Refining a minibinder against a PTS sugar transporter subunit IIA

The target is subunit IIA of a PTS sugar transporter from Eubacteriales, part of a bacterial system that couples sugar uptake to phosphorylation.

Target sequence: MMDIASVLKKDRIILDLDAKDKNEALAKLTDLLFESGALNDKDAFLGDVLSREEISTTGIGNGIAIPHGKSLSVKETTVAIGRLKNETEWESVDGKPVKLVVLLAVNEADKTGVHVKLLSNMARKLASEENCKRLLDAKDADEIIKIFGE

The starting design is a 91-residue minibinder: NDEEVEEILKEFFIEMAYLLAEIFKDLKSQNLSKEIFKREAKMRFIIDFNFQKDQVIDELKEKGLSKSEIKEYVEELNEVRDEALKEIDKL

Folding the sequences together gives this model.
């Protein structure tokens, strides 16, 4: 079974992300993806993420957003996770601000449906209020990976 | 053209109905309290809905719709999402 823990890497997780707004948070997570070798072109990927977010917002409730970009700049479908230092305004289904951002980076050339399986697994993990609270309270990246791997 | 967009939306709603049935089937197997069942069903539905909505956005772009036209369709899809969430609350 493809799960989110299998694509997570510690250098793509940041637990004290300082960002003043949604766009800065997305830009910093894109930088993290680029610096860790996931992207060929960070400006192209960020442009796609911001364009998608403008058309349809990605806050799902419980302090969580799942934005995504789909680009040929993504080497392999992967995820960056940022827990924000401060709650950030993010148009969410429950009308509340966001503190945890799970940025999905989708390889546009991949036709195998890997991202569909990854999203389904992520949906199961994030549907649990208890898991959401555990992620918000996690002390380090290893705990984040452990929670998604359970 | 209107016929192509109508087909894209039709396929979206069929897929959403299938996904919701799969969510209920999976959650019923877990012996959850009624309260937990509703909360988890809604969250999984929101996540799945957003993913399928993003695929609709890509298809509408491919058909040449403008950004503003796509946003209008997204607003309509969000209204359907919100109605489905209310129906889950009634279970």
């Amino acid at each position: 079974m493809m799960d989110i823990a299998s694509v997570l890497k510690k250098d793509r997780i940041i637990l004290d992300l300082d960002a003043k707004d949604k766009n800065e948070a997305l830009a910093k997570l894109t930088d993290l993806l680029f610096e860790s070798g996931a992207l060929n072109d960070k400006d192209a990927f960020l442009g796609d993420v911001l364009s998608r977010e403008e058309i349809s917002t990605t806050g799902i409730g419980n302090g969580i957003a799942i934005p995504h970009g789909k680009s040929l700049s993504v080497k392999e479908t992967t995820v960056a996770i940022g827990r924000l230092k401060n709650e950030t305004e993010w148009e969410s289904v429950d009308g509340k601000p966001v503190k945890l951002v799970v940025l999905l980076a989708v390889n546009e050339a991949d036709k195998t449906g890997v991202h569909v399986k990854l999203l389904s697994n992520m949906a199961r993990k994030l549907a649990s209020e208890e898991n959401c609270k555990r992620l918000l309270d996690a002390k380090d990246a290893d705990e984040i990976i452990k929670i998604f791997g359970e | 053209n209107d016929e192509e967009v109508e087909e894209i939306l039709k396929e979206f709603f069929i897929e959403m109905a299938y996904l919701l049935a799969e969510i209920f089937k999976d959650l019923k197997s877990q012996n959850l309290s009624k309260e937990i069942f509703k909360r988890e069903a809604k969250m999984r539905f929101i996540i799945d809905f957003n993913f399928q909505k993003d695929q609709v956005i890509d298809e509408l772009k491919e058909k040449g719709l403008s950004k503003s036209e796509i946003k209008e369709y997204v607003e309509e899809l969000n209204e359907v999402r919100d109605e489905a969430l209310k129906e889950i609350d009634k279970l």

The site spans target residues 51 to 68 and a helical stretch from L119 to E130, with V93 and L104 also contributing. The binder meets it mainly with its second and third helices. All structures here are predicted, and binding outcomes are computed from them rather than measured. Each step alters the current lead, initially the starting design, and substitutions always refer to the binder.

Step 1 makes Q55W in helix 2, where the glutamine only grazes target K70 and H115. Carrying Q55W, the binder is predicted to bind like the current lead, which stays. The tryptophan finds no steady partner, so its extra surface probably goes unused.

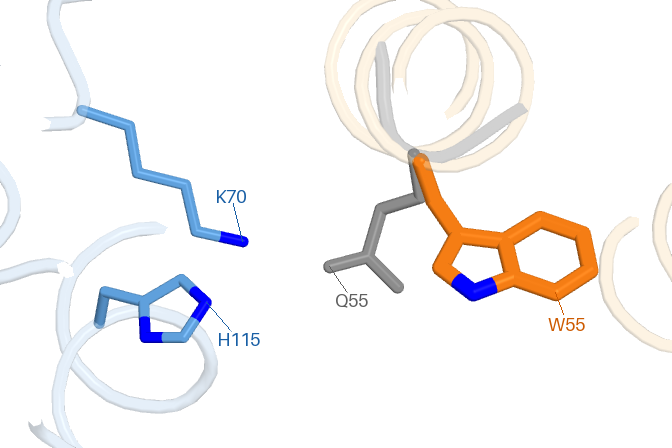
Q55W near target K70 and H115, with the old side chain gray, the new one orange and target residues blue. Throughout, dashed lines are the polar contacts of just the one model drawn; a bond that most other predictions lack is treated as absent in the text.

Step 2 combines E40F, K53Q and K71W. E40 rests against target A127 and S128, K53 hydrogen-bonds to target S56, and K71, in helix 3, lies on target I55. There is reason to expect that the trio makes binding weaker, and it is dropped. F40 keeps only A127, Q53 loses its hydrogen bond and W71 still meets I55, while binder D26 loses a salt bridge to target R124. The aromatic rings seem to add little in return.

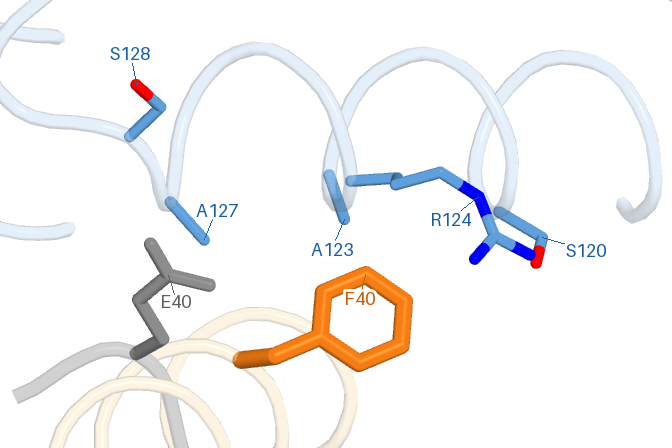
E40F beside target R124, A127 and S128.

Step 3 tries F51Y, at a helix 2 phenylalanine touching target H115, V116 and L119. In the model, the F51Y form performs on a par with the current lead and is not kept. The tyrosine gains a hydrogen bond to H115 but gives up V116, perhaps an even trade.

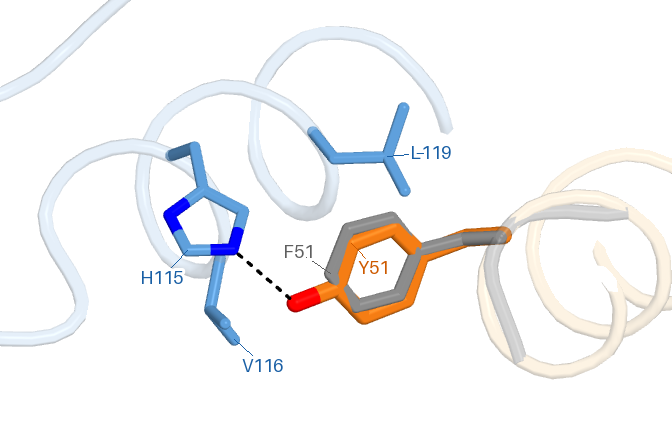
F51Y with target H115, V116 and L119.

Step 4 brings I36Q, R44Y and K53Q. I36 has no steady contact, R44 lies against target A127 and the likewise positive R124, and K53 hydrogen-bonds to target S56. With these substitutions, the binder is predicted to bind better, and it becomes the current lead. Y44 covers target A123, R124 and A127, while both glutamines make only glancing contact. Binder I47 now reaches target L126, and E40 hydrogen-bonds to the backbone of target E129. Replacing charge repulsion with ring packing is a plausible cause, though no substitution is isolated.

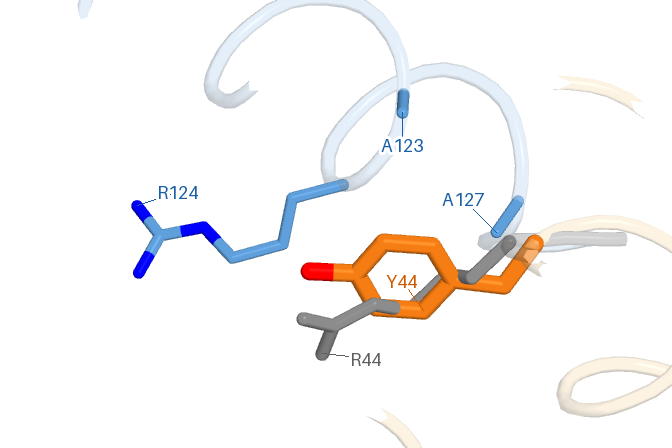
R44Y against target A123, R124 and A127.

Step 5 tests Y44D, F51T and K67N. Y44 covers target A123, R124 and A127, F51 now nestles among target I66, H68, L119 and M122, and K67 in helix 3 forms a salt bridge with target E54. These changes are expected to make binding far weaker and are discarded. D44 retains only A127, T51 touches only target V116 and L119, and the salt bridge disappears. Losing two rings and a charge pair together probably explains the drop.

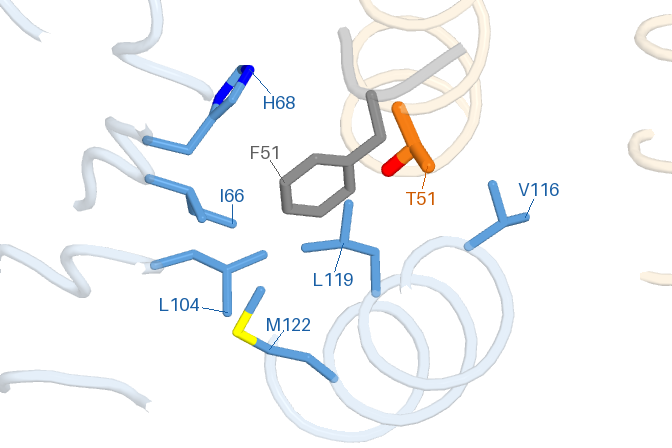
F51T amid target I66, H68, L119 and M122.

Step 6 makes N50V. This helix 2 asparagine hydrogen-bonds to target R52 and the backbone of T57, and touches I66. The N50V form is predicted to outperform the current lead and replaces it. Valine keeps the I66 contact and the bond from its own backbone to R52, while binder Q53 gains a hydrogen bond to R52. A nonpolar side chain may suit the spot because burying an amide costs bonds to water that new ones do not always repay.

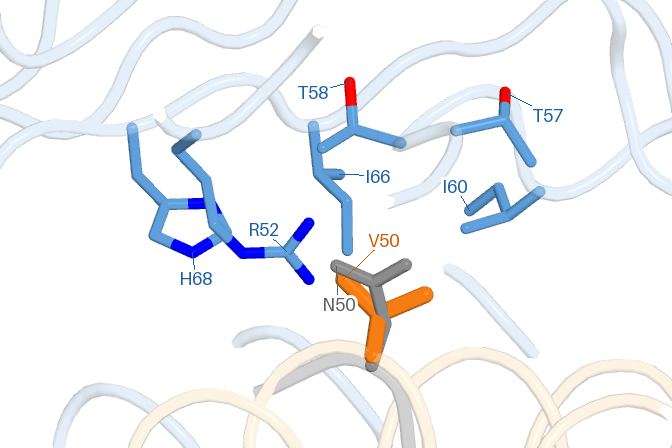
N50V near target R52, T57 and I66.

Step 7 joins E40D, Y44H and I46D, all in helix 2. E40 lies along target A127 to E129, Y44 spans target A123, R124 and A127, and I46 sits on target I60 and V93. So altered, the binder is predicted to bind far worse, and the current lead stands. Both aspartates make only faint contact, and H44 loses R124. A shorter reach at 40 and a charge facing nonpolar residues at 46 could both contribute.

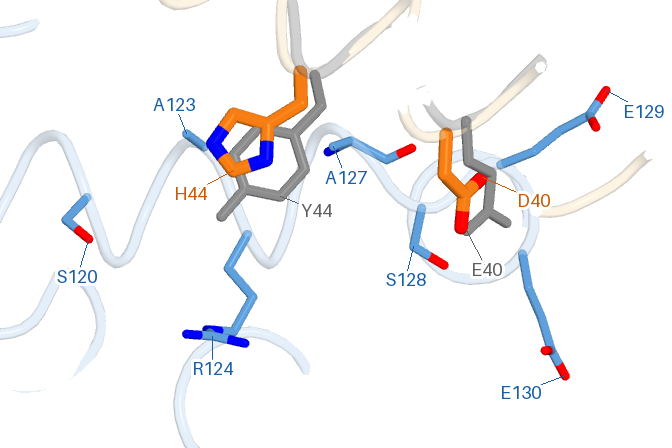
E40D and Y44H along target A123, R124, A127, S128 and E129.

Step 8 introduces Q36R, I46W and I47M. Q36 skims target E129, I46 contacts target I60 and V93, and I47 sits against target I60, A123 and L126. The models suggest that this set makes binding far weaker, so it is set aside. R36 remains marginal, W46 adds a hydrogen bond to the backbone of target G59, and M47 adds target I66, while binder R81 leaves V93. These contacts do not explain so large a drop, though crowding is possible.

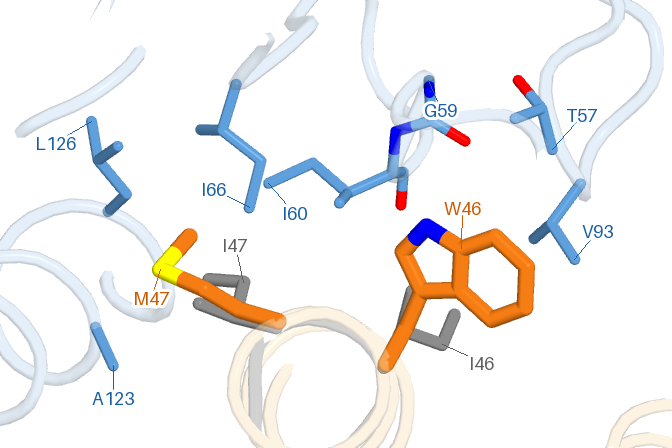
I47M and I46W around target G59, I60, I66, V93, A123 and L126.

Step 9 applies E40D, I47L and V50A. E40 bonds to the backbone of target E129, I47 meets target I60, A123 and L126, and V50 leans on target I66. This form performs far worse than the current lead in prediction and is not adopted. D40 holds only target A127, L47 trades L126 for I66, and A50 hardly reaches the target. Shortened and reshaped side chains probably loosen the fit.

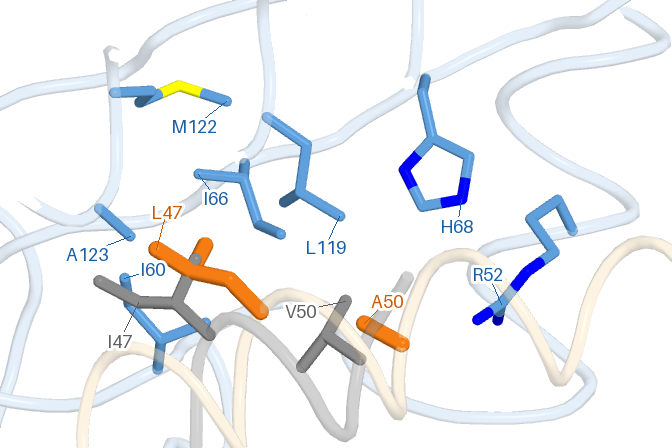
I47L and V50A facing target R52, I60, I66 and A123.

Step 10 tests I47M alone, replacing the isoleucine that meets target I60, A123 and L126. Carrying I47M, the binder is predicted to bind worse, so isoleucine stays. Methionine keeps those partners and adds target I66 and M122. Touching more residues need not mean fitting better: the stiffer, branched isoleucine may match the surface more closely and lose less freedom on binding.

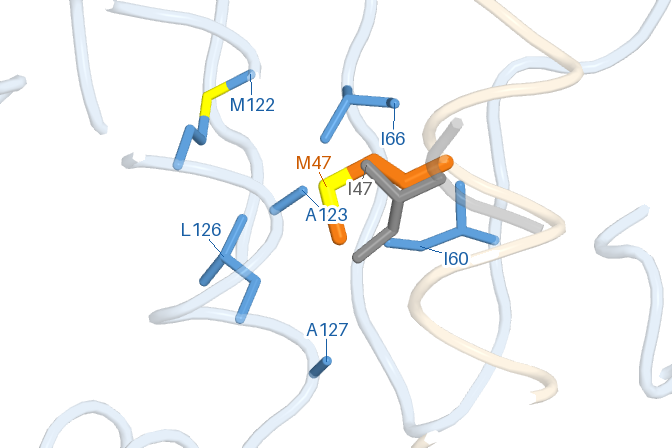
I47M among target I60, I66, M122, A123 and L126.

Step 11 combines E40V, D54S and K67Y. E40 runs along target A127 to E129, D54 pairs with target R52 and hydrogen-bonds to H68, and K67 pairs with target E54. Binding is expected to be weaker, and the current lead is retained. V40 nearly loses contact, S54 hydrogen-bonds to R52 and H68, and Y67 rests on target E54 and I55. Both original salt bridges are gone, and a new one from binder D58 to R52 apparently does not compensate.

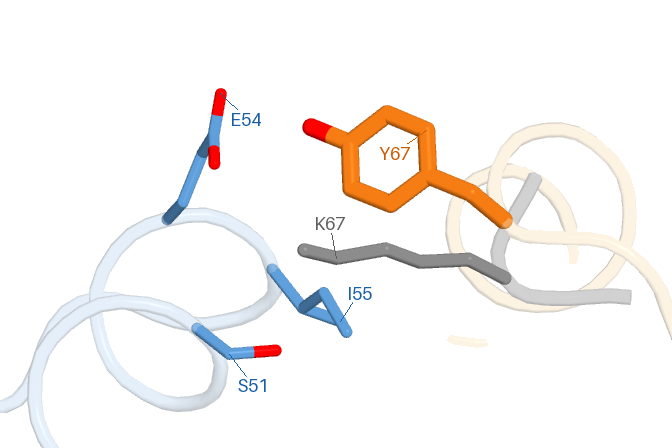
K67Y beside target S51, E54 and I55.

Step 12 makes D26R in helix 1, where the aspartate now only brushes target R124. The D26R form is computed to perform on a par with the current lead and is not carried forward. The arginine lies against R124 despite their like charges. Perhaps packing offsets repulsion at this edge of the interface.

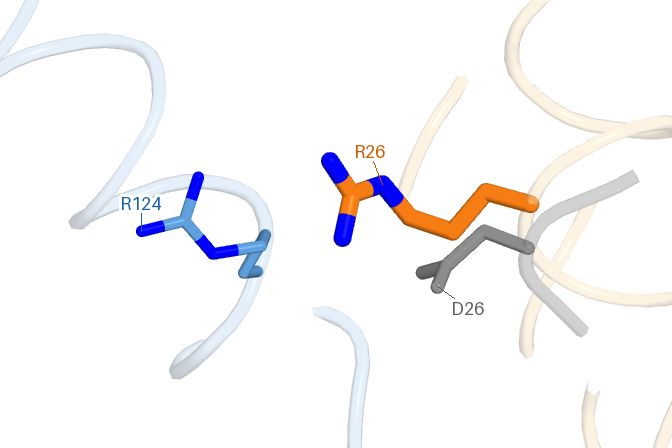
D26R next to target R124.

Step 13 groups D26T, E40L and I47M. D26 is barely in reach of target R124, E40 follows target A127 to E129, and I47 contacts target I60, A123 and L126. With all three, the binder is predicted to bind worse, leaving the current lead unchanged. T26 has no steady partner, L40 keeps only A127, and M47 gains target I66 and M122 but loses L126. Since I47M is unfavorable alone, it may account for much of this.

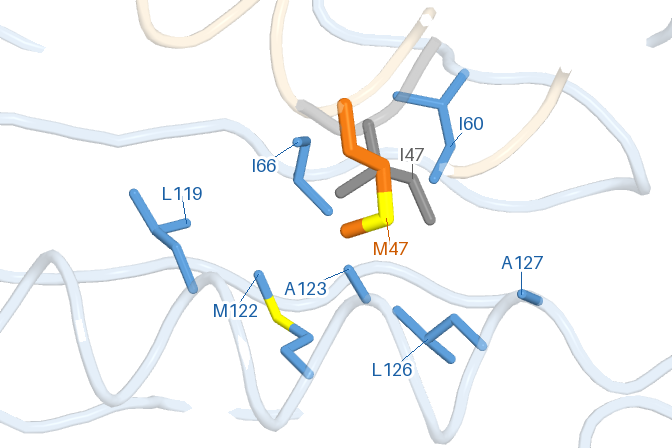
I47M with target I60, I66, M122, A123 and L126.

Step 14 tries R39K, D54Q and K71Y. R39 in helix 2 forms a salt bridge with target E129, D54 engages target R52 and H68, and K71 touches target I55 and bonds to the backbone of target E54. There is reason to expect weaker binding, and the variant is dropped. K39 preserves its salt bridge, but Q54 exchanges its charge pair and H68 contact for hydrogen bonds to target R52 and S56. Y71 and the unchanged E40 both lose their bonds to the target backbone. These polar losses probably add up.

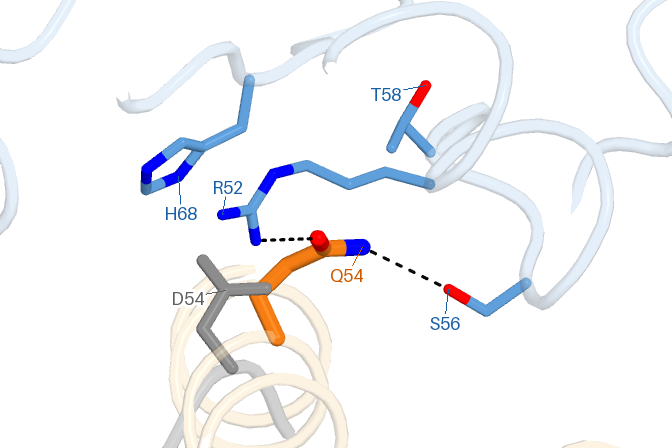
D54Q near target R52, S56 and H68.

Step 15 makes M43Q, at a helix 2 methionine lying across target I60, G61, N62 and A127. In prediction, the M43Q form matches the current lead, so methionine remains. Glutamine still touches I60 and A127 and hydrogen-bonds to N62, which may balance the lost packing.

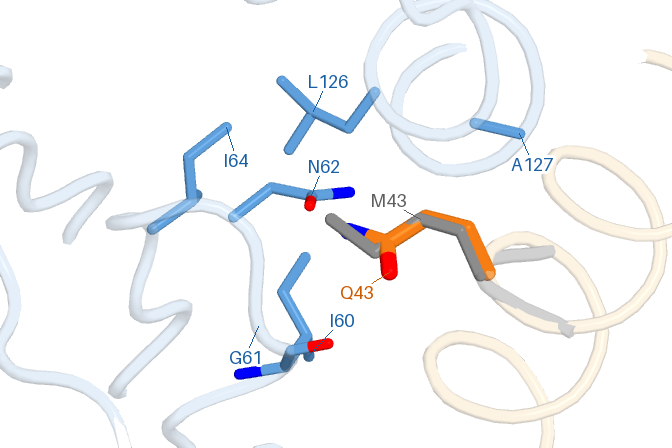
M43Q beside target I60, G61, N62 and A127.

The best design overall comes from step 6 and carries I36Q, R44Y, N50V and K53Q. It has a confidently modelled interface and is predicted to bind far better than the starting design.

Final sequence: NDEEVEEILKEFFIEMAYLLAEIFKDLKSQNLSKEQFKREAKMYFIIDFVFQQDQVIDELKEKGLSKSEIKEYVEELNEVRDEALKEIDKL

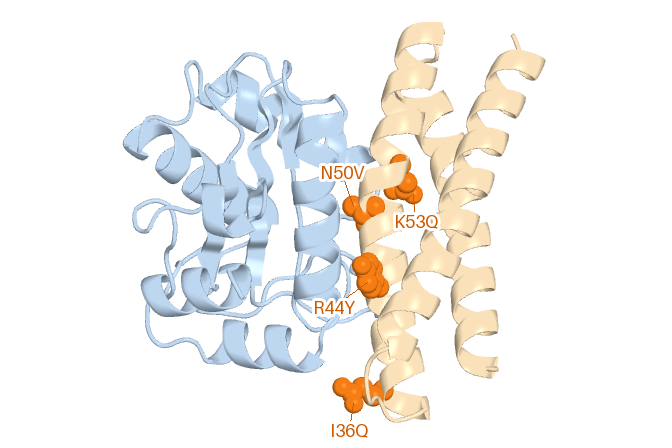
The final complex, with the target pale blue, the binder pale orange and side chains that differ from the start as orange spheres.

For this target, the predictions favor a nonpolar center on binder helix 2. The clearest evidence supports valine over asparagine at 50, against target I66, and isoleucine over methionine at 47, against target I60, A123 and L126. Position 51 accepts phenylalanine or tyrosine near target L119, and 43 accepts methionine or glutamine. Combined changes suggest tyrosine at 44, over target A123, R124 and A127, and isoleucine at 46, on target I60 and V93.

Around that center, the favored design keeps polar partners: R39 and E40 at target E129, Q53 and D54 at target R52, D54 also at H68, and K67 and K71 at target E54. Their individual value is untested, although every variant replacing E40 or D54 is predicted to bind worse. The models argue against shrinking the central side chains, placing charge against the nonpolar patch or giving up salt bridges, and they show no gain from added bulk at peripheral positions 26 and 55.